Designing a nanobody against a HicB antitoxin

The target, a HicB family type II antitoxin from Ligilactobacillus salivarius: MNKLLRYKDYLGTVEYSLNDKVFFGEVLGIKSLLSYQGNTIEELEEDFKETVEDYLELCNRKKWDPEKTVLCQKGLMPKF

The starting nanobody: QVQLQESGGGLVQAGGSLRLSCAASGHLSSSWIMGWFRQAPGKEREFVGAISLFGGTTSYADSVKDRFTISRDNAKNTVYLEMNNLKPEDTAVYYCAAYLAVGNDPSSESNYDYWGQGTQVTVSS

Here is the predicted structure of the unmutated complex.
């Protein structure tokens, strides 16, 4: 079962790499590939939140409308 | 707002070493690519190297490969450029730059959204 992180209007995945012994994930439903990682779930959650904040700050600087995660009925990835 | 500040530039003799630092004003998550570029007077700015904060993978321009090393401090918001065996042709203003990773070429300066002010490195013969 996939555990999803949530922060503001964003969802992100939670995965674990046995080879690298690290948690990692990516923000769902946006065109940019925004990845985060941590040695613990707590560190992973903090990195995810900081990733979202960095994306929002970039959008503000560029005067872009931020994309937001929307779950679709058939899966976890929103339609583009 | 993310702001980048380079430090560690200066005058060094050929064959010498220097370490540049790039400090971000905010904490950078793992999604960032941090790059180093340089510009000599009258020349175009050129790629030096980059590091992914996700996994730490580095890449370098051929002209500096084996002499320059990029590293980071994962607990802090600082990236380093270790420059060894410096040559007069390495004389330039060195810039730190950053962008959120989108699978793009780190050697293309147009991908970078944030830039520092630069630090001068002068290598005397």
């Amino acid at each position: 079962m996939n555990k999803l992180l949530r922060y503001k209007d964003y969802l992100g995945t939670v995965e674990y790499s046995l080879n690298d012994k690290v948690f990692f994930g990516e923000v769902l439903g946006i065109k940019s590939l925004l990845s985060y990682q941590g040695n613990t779930i707590e560190e992973l959650e903090e990195d995810f939140k900081e990733t979202v904040e960095d994306y929002l700050e970039l959008c503000n600087r560029k005067k872009w409308d931020p994309e937001k995660t929307v779950l679709c009925q058939k899966g976890l990835m929103p339609k583009f | 707002q993310v702001q980048l500040q380079e430090s560690g530039g200066g005058l060094v003799q050929a064959g010498g070493s220097l370490r540049l630092s790039c400090a971000a004003s905010g904490h950078l998550s793992s999604s960032w690519i941090m790059g180093w570029f340089r510009q000599a007077p009258g020349k175009e700015r050129e790629f030096v190297g980059a590091i992914s904060l996700f996994g730490g993978t580095t890449s370098y321009a051929d002209s500096v490969k084996d002499r320059f090393t990029i590293s980071r401090d994962n607990a802090k918001n600082t990236v380093y450029l270790e420059m060894n065996n410096l040559k007069p042709e390495d004389t330039a203003v060195y810039y730190c730059a950053a962008y959120l990773a989108v699978g793009n070429d780190p050697s293309s300066e147009s991908n970078y959204d944030y830039w520092g002010q630069g630090t001068q490195v002068t290598v005397s013969s």

The site pairs a strand and its neighboring loop (the target's Leu34 to Gln37) with a helical face that runs from acidic Asp47, Glu50 and Asp54 to basic Arg61 and Lys62. The nanobody's CDR1 bridges strand and helix, CDR2 meets the strand, and CDR3 lies around the target's Leu58. Numbering is sequential along each chain, not an antibody scheme.

Nothing here is measured: structures and binding effects alike are computational predictions. Each round makes one or more replacements in the template, the best design so far.

1. The binder's Ser30 hydrogen-bonds to the target's Asp47 and packs against Gln37. If we introduce S30T, should we expect improvement? No, expect a decline. Threonine keeps those contacts and adds a bond to Gln37's backbone, but the binder's Ser31 loses its backbone pairing with the target's Ser35. The extra methyl may crowd a tight spot.

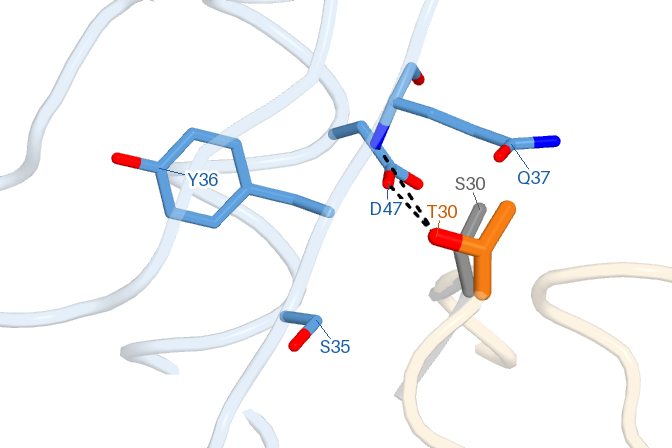
S30T near the target's Gln37 and Asp47, with the old side chain gray, the new one orange and target residues blue. Throughout, dashed lines are the polar contacts of just the one model drawn; the text follows the consensus of the predictions, so the two can differ.

2. The binder's Asn104, in CDR3, makes no lasting contact. Which direction does predicted affinity move with N104P? Nowhere; it stays put. Proline also stays clear of the target, and the loop apparently tolerates its rigidity.

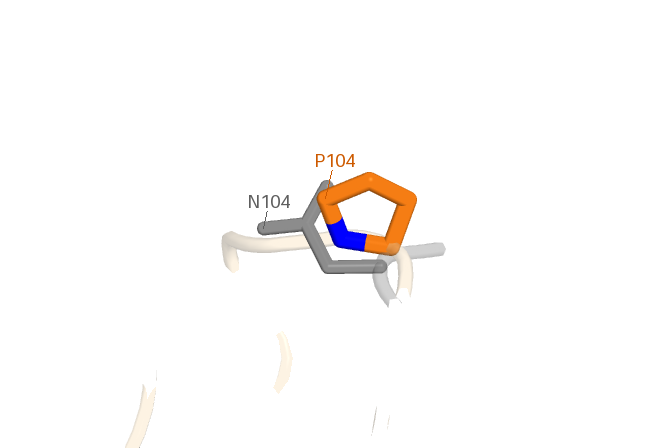
N104P, with no target residue near enough to draw.

3. The binder's Ser29 rests against the target's Glu50 and Thr51 and hydrogen-bonds to Thr51 and Asp54. Is predicted binding gained or reduced with S29P? Greatly reduced. No reliable complex emerges. Proline removes the hydroxyl and restricts the backbone, which this version of the binder may be unable to absorb.

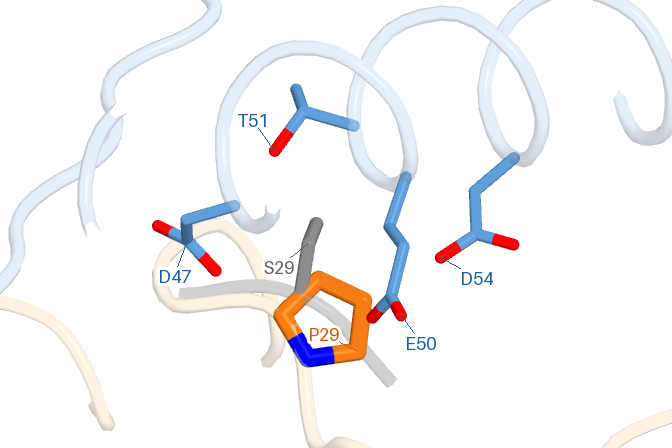
S29P beside the target's Glu50, Thr51 and Asp54.

4. In CDR3, Leu100 nestles among the target's Leu34, Asp54, Tyr55 and Leu58. What would you expect L100Y to do to binding? Probably weaken it. Tyrosine keeps these neighbors and bonds to Thr51's backbone, but the binder's Ser29 loses its bond to Thr51, and Ser31 its backbone pairing. The larger ring may displace CDR1.

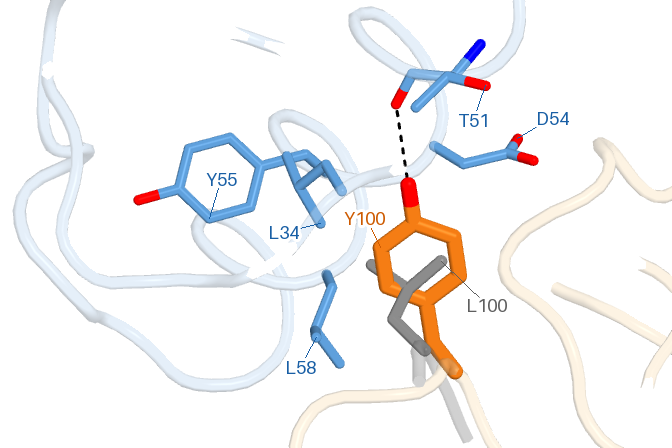
L100Y among the target's Leu34, Thr51, Asp54, Tyr55 and Leu58.

5. Should we expect improvement from S30I, replacing the serine that bonds to the target's Asp47? No, expect a steep decline. The binder finds no convincing placement. Isoleucine is branched like threonine, larger still, and has no hydroxyl to offer the carboxylate, so it probably fails on both shape and chemistry.

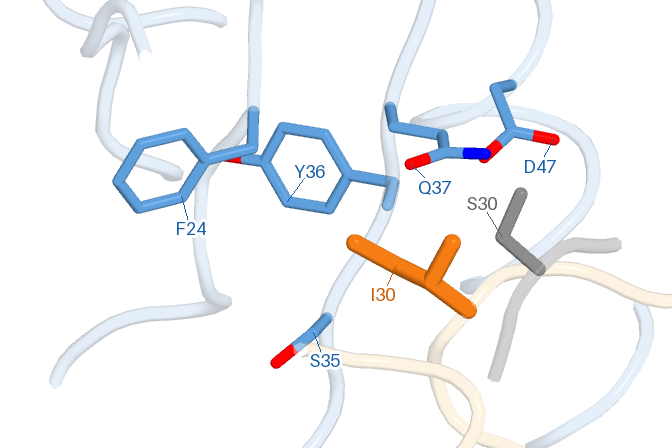
S30I near the target's Tyr36, Gln37 and Asp47.

6. The binder's Ser31 touches the target's Leu34 and pairs backbone to backbone with Ser35. Which way does predicted affinity move with S31P? Sharply downward. The binding mode becomes uncertain. Proline has no backbone NH to donate, and its ring is likely a poor fit against a strand edge.

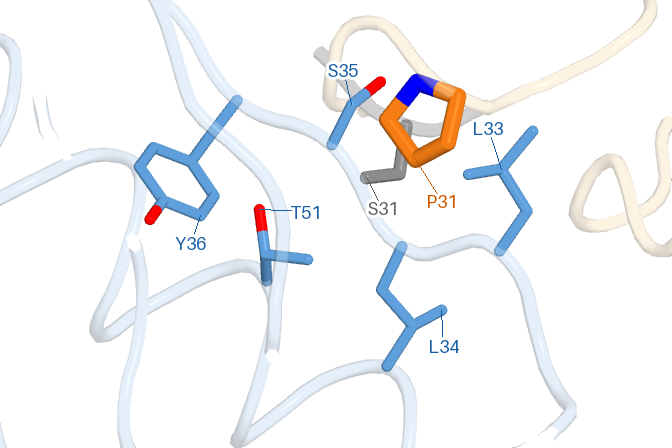
S31P near the target's Leu34 and Ser35.

7. In CDR1, His27 leans on the target's Glu50 and hydrogen-bonds to it. Is predicted binding gained or reduced with H27R? Neither; it's essentially unchanged. Arginine forms a salt bridge with Glu50, but trading one polar link for another may earn little once the cost of shedding water is paid.

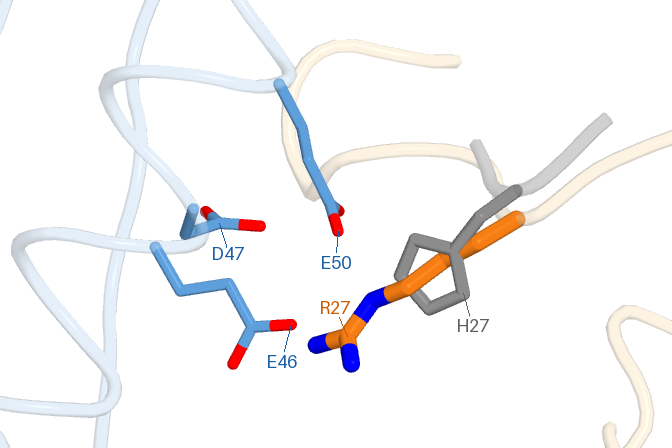
H27R near the target's Glu46, Asp47 and Glu50.

8. The binder's Tyr114, at the end of CDR3, lies against the target's Leu58 and Arg61. What should Y114F do to binding? Probably nothing. Phenylalanine keeps only Arg61, so the hydroxyl seems dispensable. The binder's Ser31 also loses its backbone pairing, suggesting that this loss alone cannot explain the earlier declines.

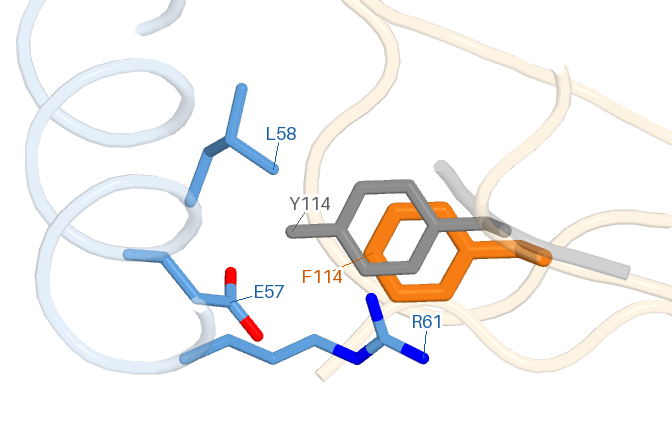
Y114F beside the target's Leu58 and Arg61.

9. The binder's Ser31 sits against the target's Leu34 and bonds to Ser35's backbone. Should we expect improvement from S31A? Yes, improvement is expected, and this becomes the template. Alanine only grazes Leu34, Ser35 and Thr51, so the contacts don't explain the gain. Perhaps a small nonpolar group suits Leu34's surroundings better than a hydroxyl.

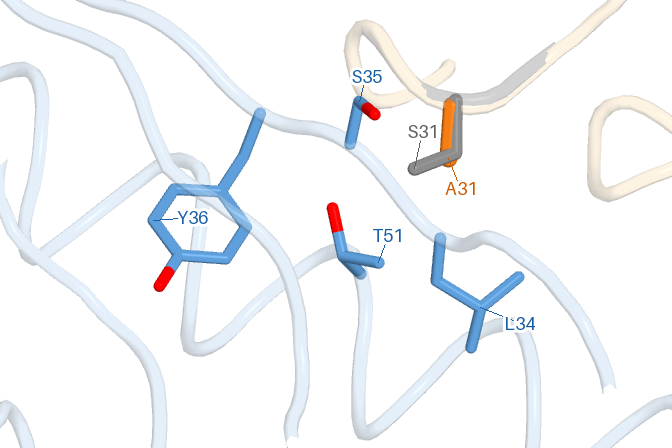
S31A near the target's Leu34, Ser35 and Thr51.

10. With Ala31 in place, the binder's Ser29 still hydrogen-bonds to the target's Thr51 and Asp54. Which direction does predicted affinity move with S29P now? Downward, though less steeply than before. Proline settles against Glu50, Thr51 and Asp54, but on this template packing apparently cannot repay the lost bonds.

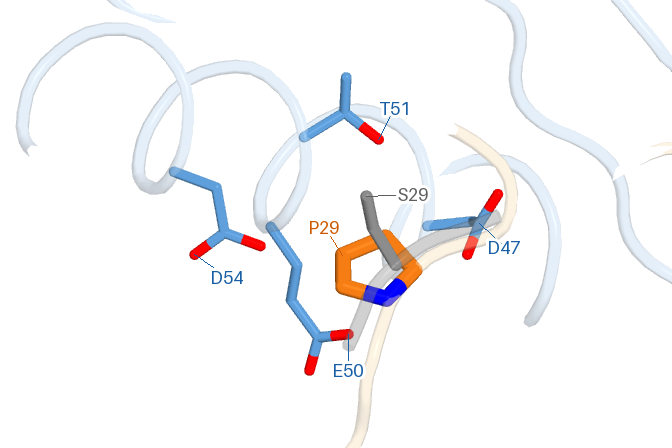
S29P against the target's Glu50, Thr51 and Asp54.

11. The binder's Ser30 holds the target's Asp47 through both backbone and side chain. Is predicted binding gained or reduced with S30G? Reduced. Only the backbone bond remains, and new contacts nearby, including one from the binder's His27 to Asp47, don't compensate. Being small seems insufficient here without the hydroxyl.

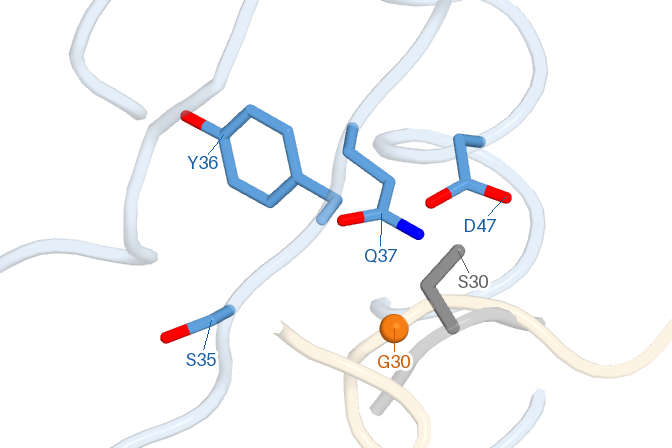
S30G near the target's Gln37 and Asp47.

12. In CDR3, Ala101 brushes the target's Leu33 and Leu34. What would you expect A101Y to do to binding? Probably weaken it. The ring makes no firmer contact than alanine. The binder's Val102 gains packing on the target's Ser32 while Asp113 loses packing on Lys62, which leaves the cause unclear.

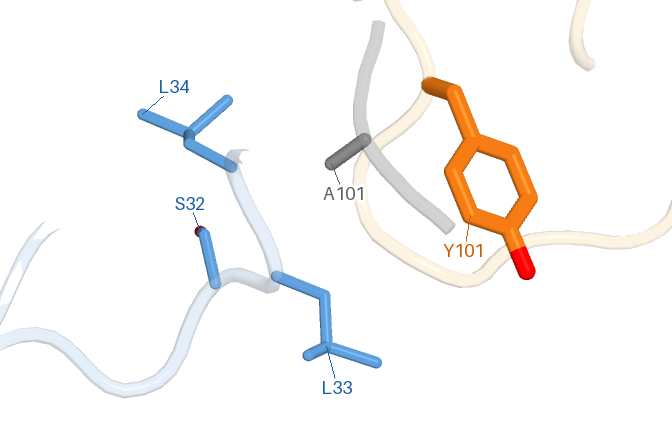
A101Y near the target's Ser32, Leu33 and Leu34.

13. Should we expect improvement from S30Q, where the binder's serine bonds to the target's Asp47? No, expect a large decline. No dependable binding mode appears. Glutamine can donate hydrogen bonds, but is probably too long for this space between strand and helix.

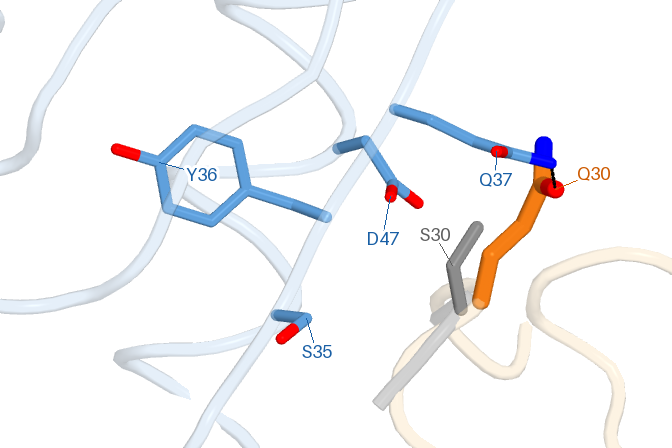
S30Q near the target's Tyr36, Gln37 and Asp47.

14. The binder's Ser29 bonds to the target's Thr51 and Asp54, Val102 skims Leu33, and Tyr114 rests on Leu58. Which way does predicted affinity move with S29E, V102A and Y114A together? Far downward. The complex can't be modelled with confidence. Glutamate may be repelled by Glu50 and Asp54, and the alanines remove packing surface, but no single replacement can be blamed.

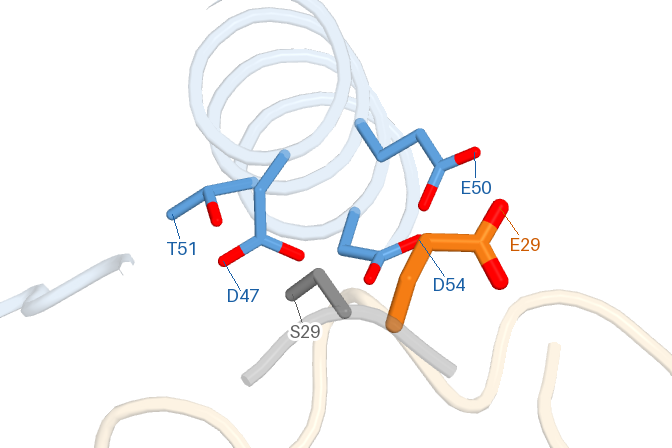
S29E, overlaid on the template's pose, near the target's Asp47, Glu50, Thr51 and Asp54.

15. In CDR3, Gly103 has no persistent partner on the target. Is predicted binding gained or reduced with G103Y? Gained, and the template now carries it. Tyrosine packs against the target's Trp64, while the binder's Val102 bonds through its backbone to the target's Ser32 and Ala31 closes on Leu34. The aromatic contact plausibly extends the interface and steadies the loop.

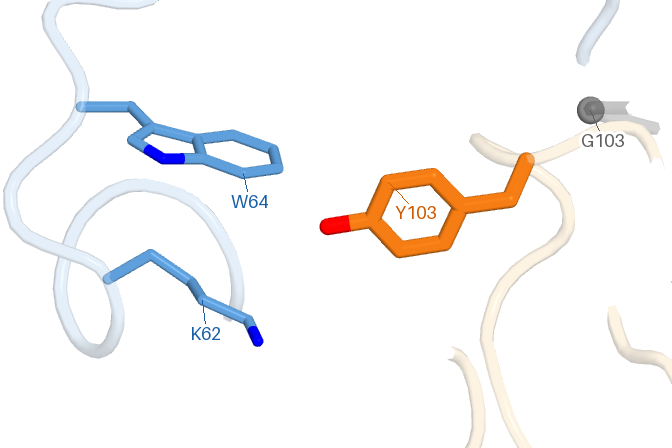
G103Y near the target's Lys62 and Trp64.

16. With Tyr103 added, the binder's Ser29 continues to bond to the target's Thr51 and Asp54. What should S29P do to binding here? Probably nothing. Proline packs on Glu50 and Asp54, and the binder's Ala31 pairs with Ser35's backbone. A better anchored CDR3 may make the serine's bonds less necessary. The template keeps Ser29.

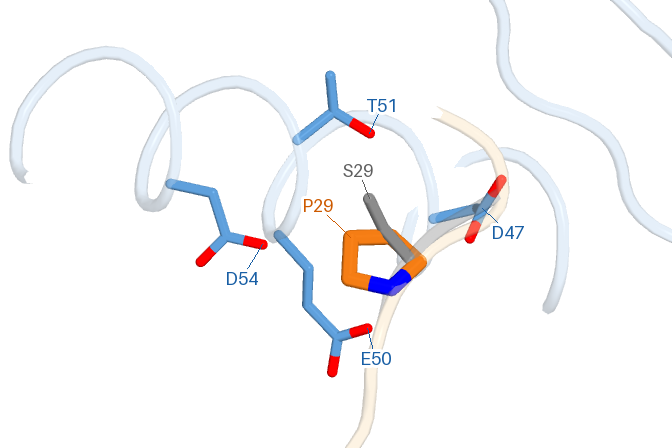
S29P near the target's Glu50, Thr51 and Asp54.

17. The binder's Ser29 bonds to the target's Thr51 and Asp54, Trp32 bonds to and packs on Asp54, and Pro106 has no steady partner. Should we expect improvement from S29P, W32Y and P106S together? Yes, improvement is expected, and all three enter the template. Proline packs on Glu50 and Thr51, tyrosine takes over tryptophan's hold on Asp54, and Ser106 stays out of contact. Since S29P alone is neutral, the gain seems to need at least one of the others, but we can't say which.

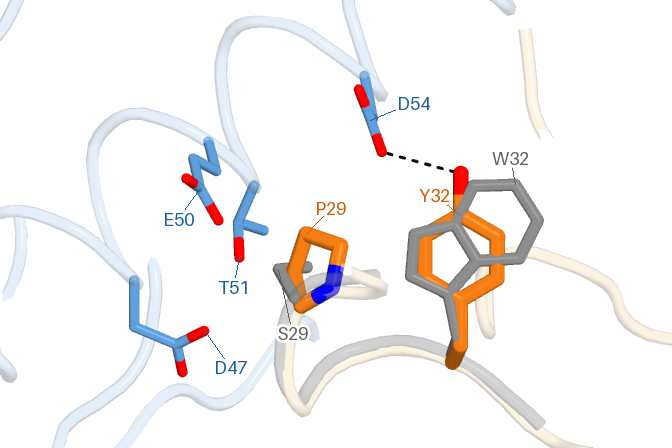
S29P and W32Y near the target's Glu50, Thr51 and Asp54.

18. In CDR2, Phe54 packs against the target's Phe24, Ser35, Tyr36 and Gln37. Which direction does predicted affinity move with F54M? Downward. Methionine reaches the same residues, but CDR1 loses contacts with the target's Ser35, Glu50 and Thr51. A flat, rigid ring probably seats the binder on these strands better than a flexible chain.

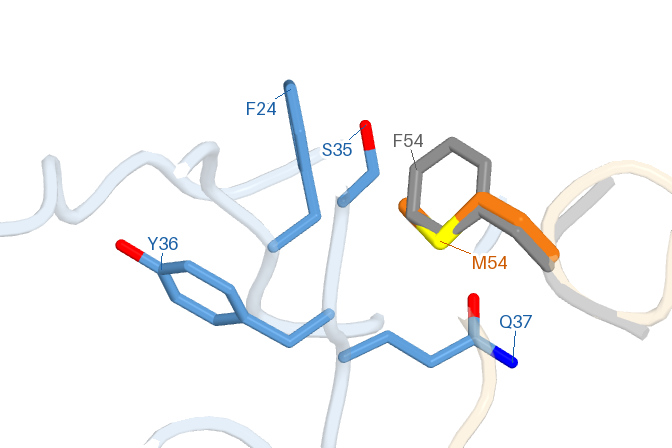
F54M against the target's Phe24, Ser35, Tyr36 and Gln37.

19. The binder's Ala31 packs on the target's Leu34 and pairs with Ser35's backbone. Is predicted binding gained or reduced with A31G? Strongly reduced. The pairing survives, but the Leu34 contact goes, and the binder's Leu100 loses touch with the target's Leu58. The methyl likely fills a small gap and limits the loop's flexibility.

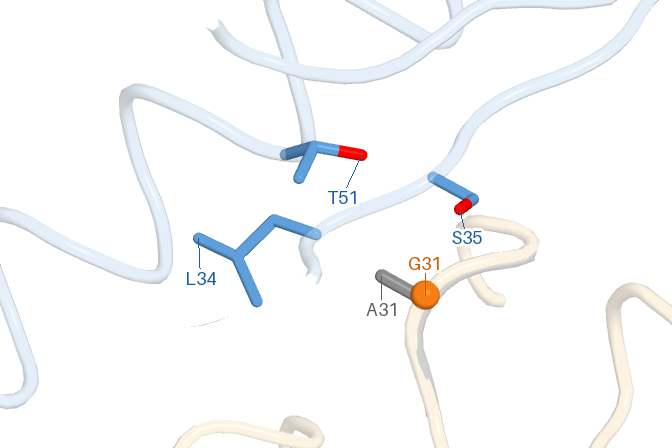
A31G near the target's Leu34, Ser35 and Thr51.

The best design comes from round 17 and carries S29P, S31A, W32Y, G103Y and P106S. It has a confidently modelled interface and is predicted to bind far better than the starting nanobody.

Its sequence: QVQLQESGGGLVQAGGSLRLSCAASGHLPSAYIMGWFRQAPGKEREFVGAISLFGGTTSYADSVKDRFTISRDNAKNTVYLEMNNLKPEDTAVYYCAAYLAVYNDSSSESNYDYWGQGTQVTVSS

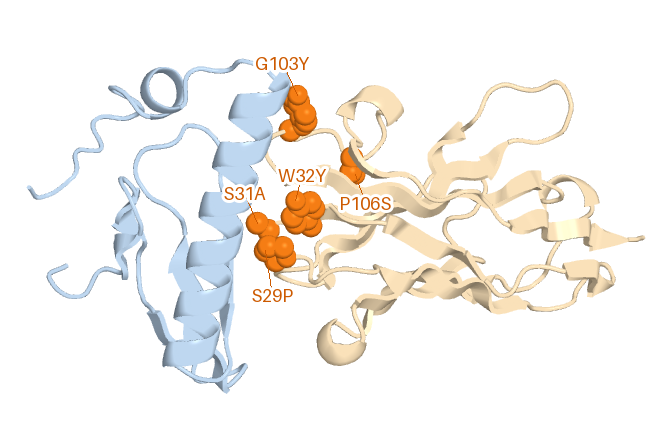
The final complex, with the target pale blue, the binder pale orange and side chains that differ from the start as orange spheres.

So what does this target want? In CDR1, the predictions favor a close fit of small side chains: serine at binder position 30 to bond with the target's Asp47, and alanine at 31 against Leu34. Hydrogen-bond donors suit the acidic helix, with histidine or arginine at 27 facing Glu50 and an aromatic donor at 32 facing Asp54. Proline at 29 depends on context, and is tolerated only once Ala31 and Tyr103 are present.

Beyond CDR1, the predictions favor phenylalanine at binder position 54 on the strands, leucine at 100 among the target's Leu34, Tyr55 and Leu58, and tyrosine at 103 against Trp64. The binder's Val102 also packs into this patch, and Asp113 forms salt bridges with the target's Arg61 and Lys62, though neither is tested alone.

The predictions argue against enlarging or removing the side chain at 30, proline or glycine at 31, methionine at 54, and tyrosine at 100 or 101. Extra hydrogen bonds are no guarantee of a gain on this surface, where fit appears to matter more.